# An antibody Fv against a HigB family toxin

The target is a HigB family toxin from a type II toxin-antitoxin system of Pseudanabaena.

Target sequence: MNIIFSRKLENFYANHPKSKNLLRSWSKRIQNISPKHFVELREFFQQADQVGELTVFNIGSNYRLIAQIDYESQKIIIREVLPHKEYERSKWKKQ

Starting Fv, numbered sequentially along each chain: VH: EVQLVESGGGLVQPGGSLRLSCAASGYTIDDYLMNWVRQAPGKGLEWVGMIYDFFENLRYNQKFKDRFTISVDKSKNTLYLQMNSLRAEDTAVYYCARTIYSDDGAALGYWGQGTLVTVSS VL: DIQMTQSPSSLSASVGDRVTITCRASKTVLNYLAWYQQKPGKAPKLLIYSASSLHSGVPSRFSGSGSGTDFTLTISSLQPEDFATYYCQQLWDIPYTFGQGTKVEIK

The predicted pose of the binder on its target:
Amino acid sequence: MNIIFSRKLENFYANHPKSKNLLRSWSKRIQNISPKHFVELREFFQQADQVGELTVFNIGSNYRLIAQIDYESQKIIIREVLPHKEYERSKWKKQ
Amino acid sequence: EVQLVESGGGLVQPGGSLRLSCAASGYTIDDYLMNWVRQAPGKGLEWVGMIYDFFENLRYNQKFKDRFTISVDKSKNTLYLQMNSLRAEDTAVYYCARTIYSDDGAALGYWGQGTLVTVSS
Amino acid sequence: DIQMTQSPSSLSASVGDRVTITCRASKTVLNYLAWYQQKPGKAPKLLIYSASSLHSGVPSRFSGSGSGTDFTLTISSLQPEDFATYYCQQLWDIPYTFGQGTKVEIK
Repeated sequence: MNIIFSRKLENFYANHPKSKNLLRSWSKRIQNISPKHFVELREFFQQADQVGELTVFNIGSNYRLIAQIDYESQKIIIREVLPHKEYERSKWKKQ
Repeated sequence: EVQLVESGGGLVQPGGSLRLSCAASGYTIDDYLMNWVRQAPGKGLEWVGMIYDFFENLRYNQKFKDRFTISVDKSKNTLYLQMNSLRAEDTAVYYCARTIYSDDGAALGYWGQGTLVTVSS
Repeated sequence: DIQMTQSPSSLSASVGDRVTITCRASKTVLNYLAWYQQKPGKAPKLLIYSASSLHSGVPSRFSGSGSGTDFTLTISSLQPEDFATYYCQQLWDIPYTFGQGTKVEIK
């Protein structure tokens, strides 16, 4: 899939250096797959979750990456990257 | 401050090869998405390709995929464009540029001065 | 490839004029559109990103609008330093294509 990077990704790993290698591993896997829908995506990311129009990835145990996926164009837009604790709080508030 | 300086341009024969360099300062080139853009004399801008080296993300304009190779040398903080099988239509000023982002958009925010490649008999 | 078509290809204007340049994409690019200014012998310079966001240090007389396929760059009161060539670029789908450019000349 084609990754559309964002300022939130850049800012996150600048402030969370331990996340960089985990994000690199995620990026590498995303680039080497072409799932046609969320069910196929979960074959590669078993813990991925669909929340409305957004897909949530585990980045190790401590981080979450929120993306918007267009399966037809094979684009994945990085919307948010945040610590797990902040994800659980924001998910409750934003939904 | 962010600075980008291209070098390695010059006169080359058709069918020849040339490697362009883009030396970055003020940041670690590996951590940002870098682009090559060219402009033929009196013509518009043409995107050549990009590399986000830390994430191993490398994309080309298909027009150039067989002849051009983009790479990064992290130890020299330098972006490269290897051009092979050069043709007259490859005559252009070649720029390197760094992508900047917003939440729902992007642009080429930092540019070098360019280096001229002339392909002529 | 997404084609980017600018209108007009060139224009002549006087200092103080309001100038409008349009850019049309052959497919939607959402807000992934940038505008650049280029003077002869110089590198392009970013003016607008995300269709409408003004880049740091760019005068407020420059503005961008639109989304999807139709975009506009406006210079509210043309200054002597604004005589240049202007390019739009989409950054939604590879290759990240530019418009053909619009040359703004002194009348």

All structures and binding changes here are computed predictions, not laboratory measurements.

## Step 1: L:Y32I

L:Y32, in CDR-L1, rests against target I4 (H: and L: mark the binder's heavy and light chains; target residues have no prefix). Isoleucine here is predicted to weaken binding. It makes no lasting contact, probably being too short to reach I4, and a new backbone hydrogen bond from L:W92 to K75 does not compensate.

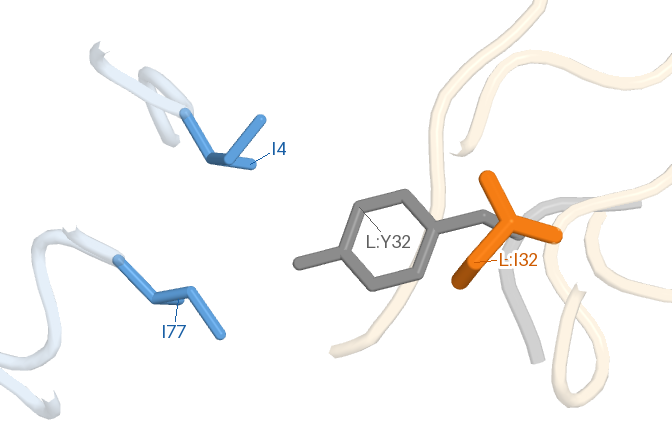
L:Y32I near I4 and I77, with the old side chain gray, the new one orange and target residues blue. These views use one predicted model apiece and draw its polar contacts as dashes; the text counts only contacts that most of the models share.

## Step 2: L:W92R

L:W92, in CDR-L3, lies against the strand residues K75 and I77. With arginine, computed binding drops sharply, and the complex has no reliable arrangement. The substitution likely removes a broad nonpolar cover while bringing positive charge up to K75.

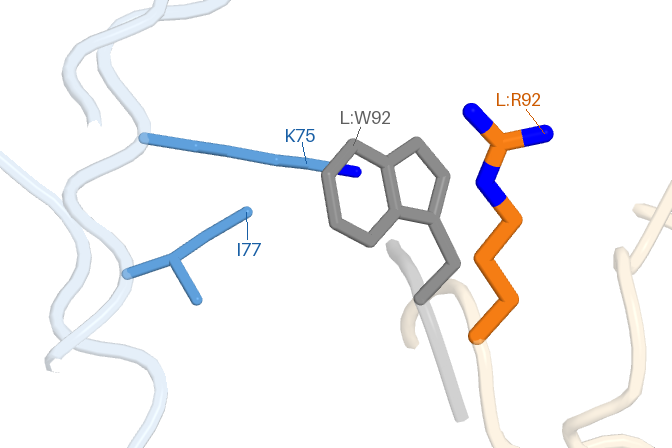
L:W92R beside K75 and I77.

## Step 3: L:I94E

L:I94, also in CDR-L3, has no consistent contact with the target. Glutamate is predicted to strengthen binding, and this becomes the working design. L:E94 only grazes N2, and H:R59 loses its hydrogen bond to that residue, so the contacts do not explain the gain. An acid may simply suit this rather basic target.

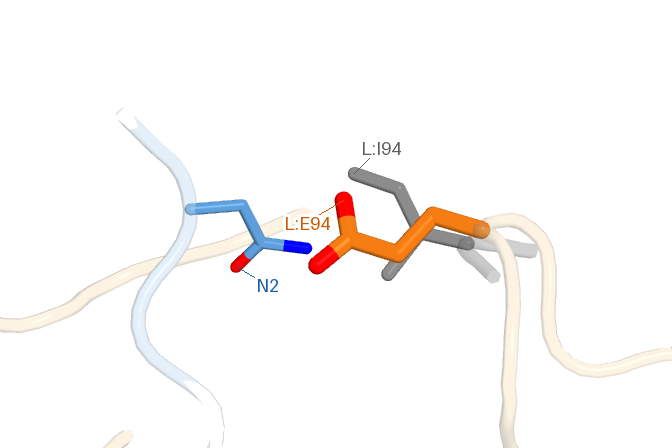
L:I94E with target N2.

## Step 4: H:F55Y

H:F55, in CDR-H2, nestles among F5, L9, Y13, L23, R24 and S27, while its backbone hydrogen-bonds to Q31. Adding a hydroxyl sends computed binding steeply down. The ring loses its contact with Y13, and H:D31 its backbone hydrogen bond to the same residue. This largely nonpolar pocket probably accommodates a polar tip poorly.

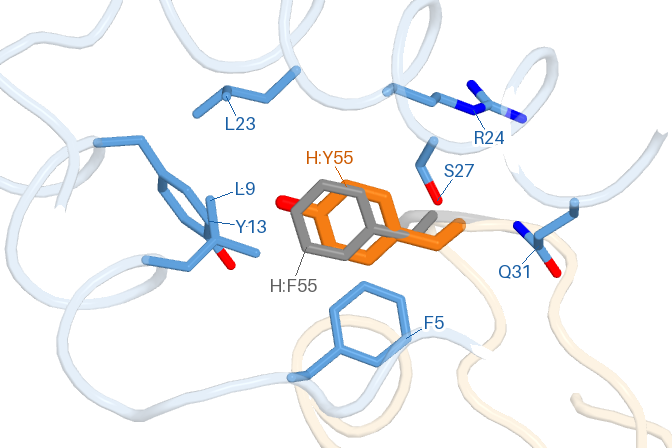
H:F55Y among F5, L9, Y13, L23, R24, S27 and Q31.

## Step 5: H:Y32K

H:Y32, in CDR-H1, leans on E10 in the target's first helix. Lysine leaves computed binding about level, so tyrosine stays. H:K32 forms a salt bridge with E10, apparently an even trade for the ring's packing.

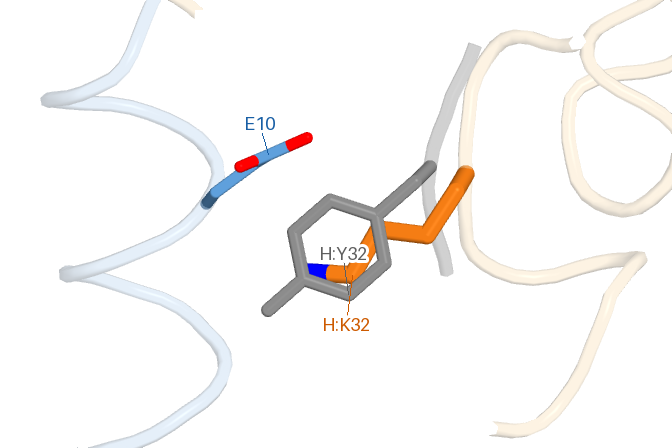
H:Y32K next to E10.

## Step 6: H:Y32E

The same tyrosine against E10 now becomes glutamate. This is predicted to weaken binding greatly, and the Fv's placement turns uncertain. Repulsion between the two carboxylates is the likely cause, consistent with lysine being tolerated.

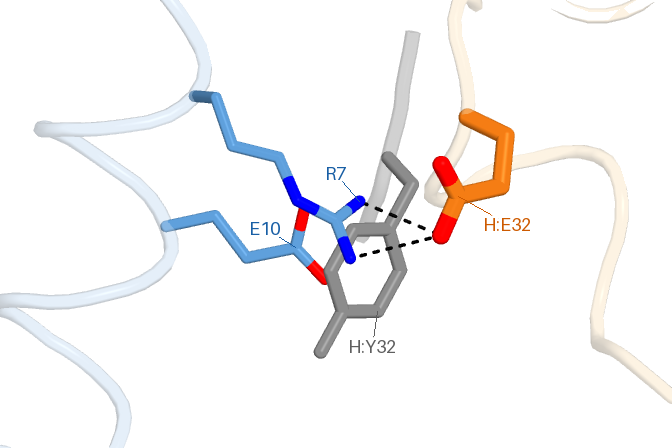
H:Y32E with R7 and E10.

## Step 7: L:E94Q

Glutamine replaces L:E94, which just brushes N2, keeping its shape but removing its charge. Computed binding falls a long way, with no dependable model of the complex. That points to the charge, although so light a contact cannot account for so large an effect.

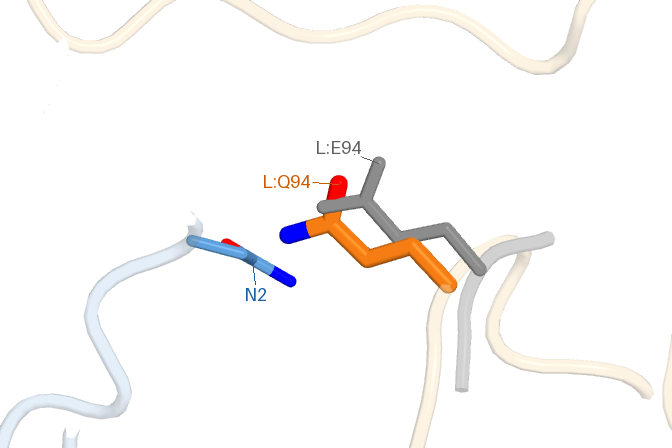
L:E94Q near N2, with the variant overlaid on the earlier design's pose.

## Step 8: H:F54E

H:F54, in CDR-H2, lies along the helical residues K20 and R24, its backbone hydrogen-bonded to R24. Glutamate is predicted to weaken binding severely, and no trustworthy binding mode emerges. Although both neighbors are positive, their long aliphatic stems seem better served by a ring than by an opposite charge.

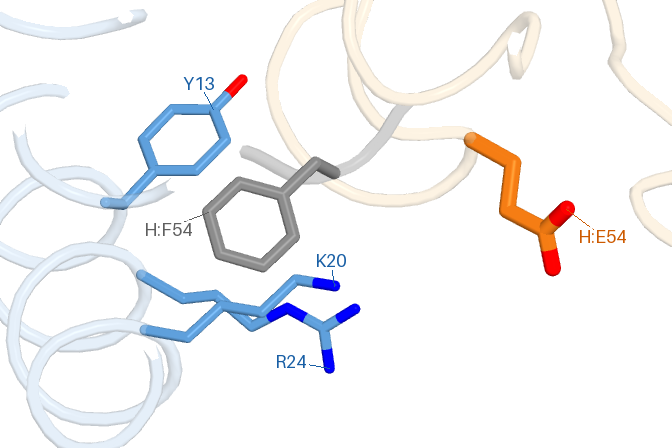
H:F54E with Y13, K20 and R24, the variant superposed on the earlier design's pose.

## Step 9: H:S102A

H:S102, in CDR-H3, makes only glancing contact with R7. Computed binding hardly moves with alanine, and serine is kept. The faint contact disappears, suggesting that the hydroxyl contributes little.

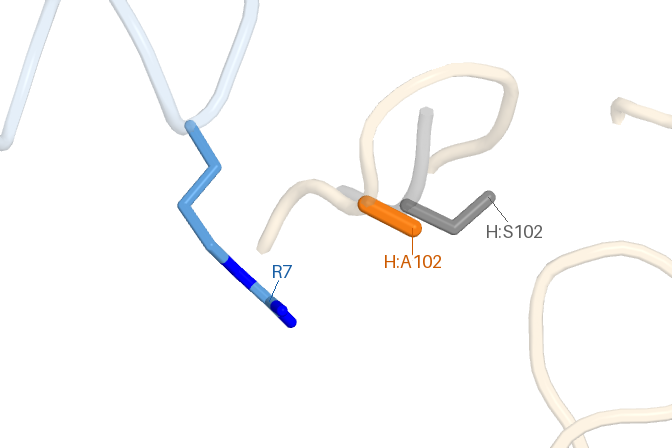
H:S102A beside R7.

## Step 10: L:E94D

Aspartate shortens L:E94, at the fringe of N2, by one methylene. Predicted binding is essentially unchanged, and glutamate remains. L:D94 has no persistent target contact, which suggests that negative charge matters more here than reaching N2.

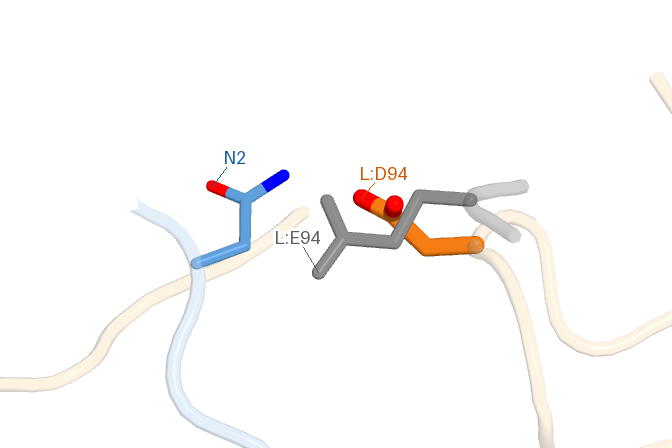
L:E94D near N2.

## Step 11: L:E94R

Arginine reverses the charge of L:E94, the residue skimming N2. Computed binding goes down. Yet L:R94 hydrogen-bonds to N2, H:Y52 gains a hydrogen bond to E10, and H:D104 forms a salt bridge with R79. A preference for an acid fits the whole series better than these contacts do, though it leaves unexplained why glutamine fares worse than arginine.

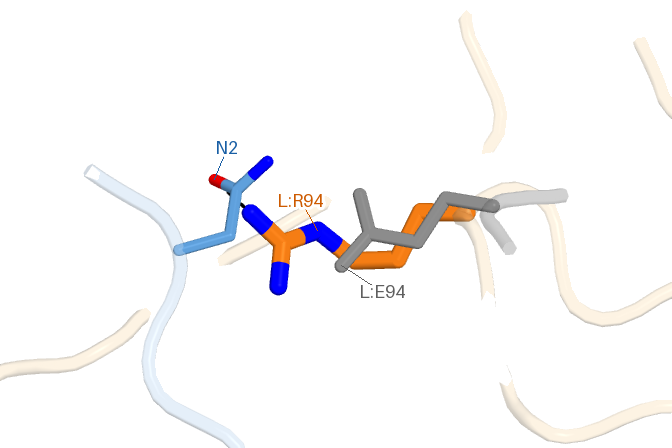
L:E94R with N2.

## Step 12: H:R59Q

In the working design, H:R59 of CDR-H2 only skirts N2. Glutamine makes no appreciable difference to computed binding and is not carried forward. It touches N2 just as lightly, so this position appears peripheral.

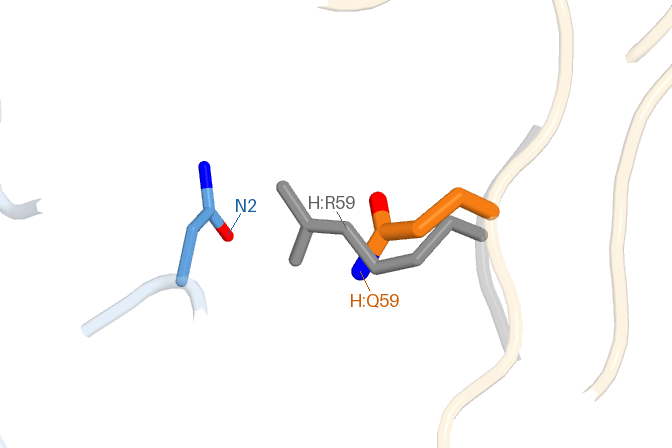
H:R59Q next to N2.

## Step 13: H:Y52R

H:Y52, in CDR-H2, sets its ring against F5 and hydrogen-bonds to Y13. Arginine is predicted to weaken binding drastically, leaving the docking in doubt. Tyrosine probably does two jobs, aromatic packing and a well-placed hydrogen bond, that a flexible, charged side chain cannot combine.

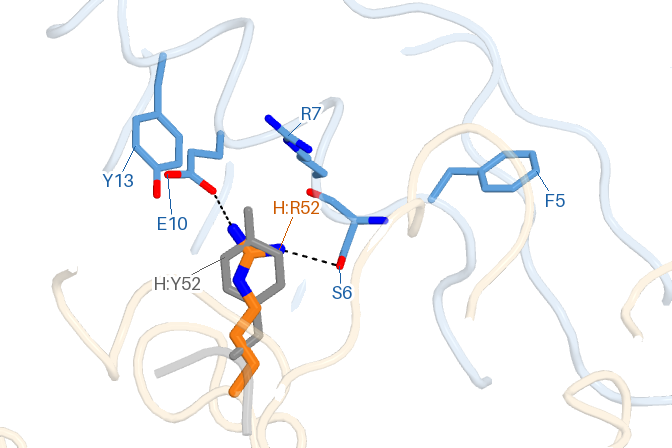
H:Y52R with F5, S6, R7, E10 and Y13.

## Step 14: L:Y96N

L:Y96, in CDR-L3, has a marginal contact with N2. With asparagine, computed binding holds roughly steady, and the working design keeps tyrosine. The contact is gone, so the ring seems to add little to the interface.

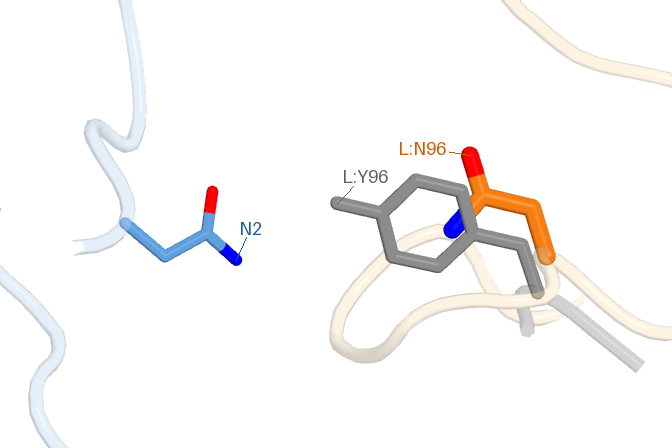
L:Y96N near N2.

## Step 15: H:F55W

Tryptophan replaces H:F55 in the pocket lined by F5, L9, Y13, L23, R24 and S27. It is predicted to weaken binding, though less than tyrosine does. All those contacts survive, the backbone adds a hydrogen bond to S27, and H:Y52 gains one to E10, so the contacts offer no explanation. Since both larger rings lose ground, the pocket may be sized for phenylalanine.

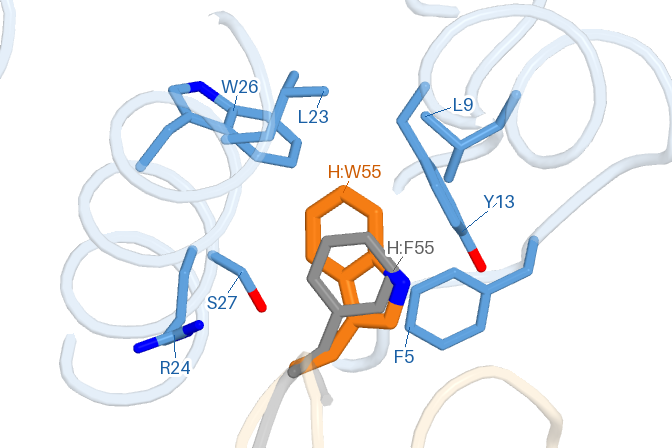
H:F55W among F5, L9, Y13, L23, R24, W26 and S27.

## Step 16: H:Y101L

H:Y101, in CDR-H3, sits against F5, S6, R7 and E10, where a target loop enters the first helix. Computed binding goes up with leucine, which joins L:E94 in the working design. H:L101 keeps the same partners, while H:S102 gains a backbone-to-backbone hydrogen bond with R7 and H:D103 a backbone hydrogen bond to S6. The smaller side chain plausibly lets CDR-H3 settle closer.

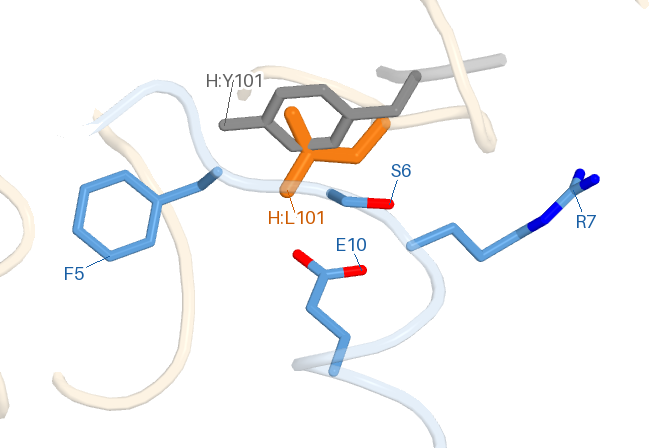
H:Y101L against F5, S6, R7 and E10.

## Step 17: L:Y32E

Glutamate replaces L:Y32, which still rests on I4. Computed binding plunges, and the Fv has no convincing position on the target. A carboxylate is likely a poor partner for this nonpolar spot; together with the isoleucine result, this suggests a need for both reach and a hydrophobic face.

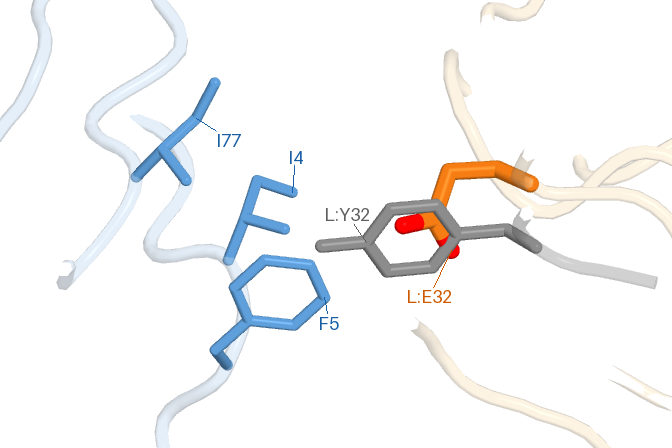
L:Y32E with I4, F5 and I77.

## What this target wants from a binder

The best design carries L:I94E and H:Y101L. It is predicted to bind far more strongly than the starting Fv, and its interface is modelled with confidence.

Final sequence: VH: EVQLVESGGGLVQPGGSLRLSCAASGYTIDDYLMNWVRQAPGKGLEWVGMIYDFFENLRYNQKFKDRFTISVDKSKNTLYLQMNSLRAEDTAVYYCARTILSDDGAALGYWGQGTLVTVSS VL: DIQMTQSPSSLSASVGDRVTITCRASKTVLNYLAWYQQKPGKAPKLLIYSASSLHSGVPSRFSGSGSGTDFTLTISSLQPEDFATYYCQQLWDEPYTFGQGTKVEIK

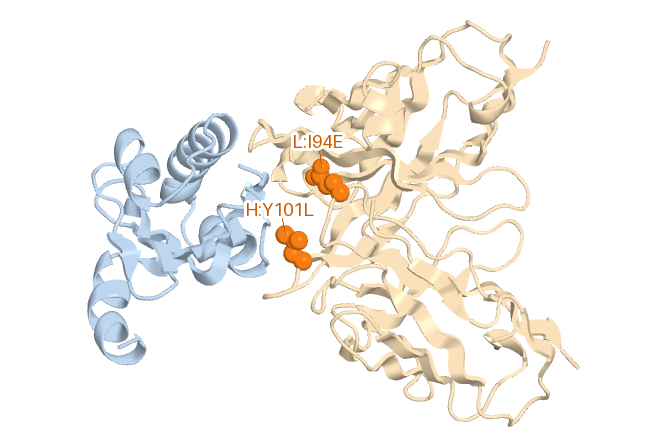
The whole final complex, with the target pale blue, the binder pale orange and the side chains that differ from the start as orange spheres.

The predictions favor an aromatic core from CDR-H2: phenylalanine at H:55 in the pocket around F5, L9 and L23, H:F54 along K20 and R24, and H:Y52 spanning F5 and Y13. Beside it, leucine is preferred to tyrosine at H:101, with the CDR-H3 backbone bonded to S6 and R7. On the light chain, they favor large rings, L:Y32 on I4 and L:W92 on K75 and I77.

Acids surround this core in the final model. H:D31 pairs with K20, H:E56 with R24 and K28, H:D103 with R7 and K8, and L:D93 with K75, though none is tested by substitution. L:94 does best with glutamate or aspartate despite little direct contact. H:32 accepts tyrosine or lysine opposite E10, while H:59, H:102 and L:96 tolerate the substitutions tried.

The predictions argue against enlarging H:F55, placing an acid opposite E10, or trading the rings at H:52, H:54, L:32 and L:92 for charged side chains. Extra hydrogen bonds and salt bridges alone do not guarantee stronger predicted binding.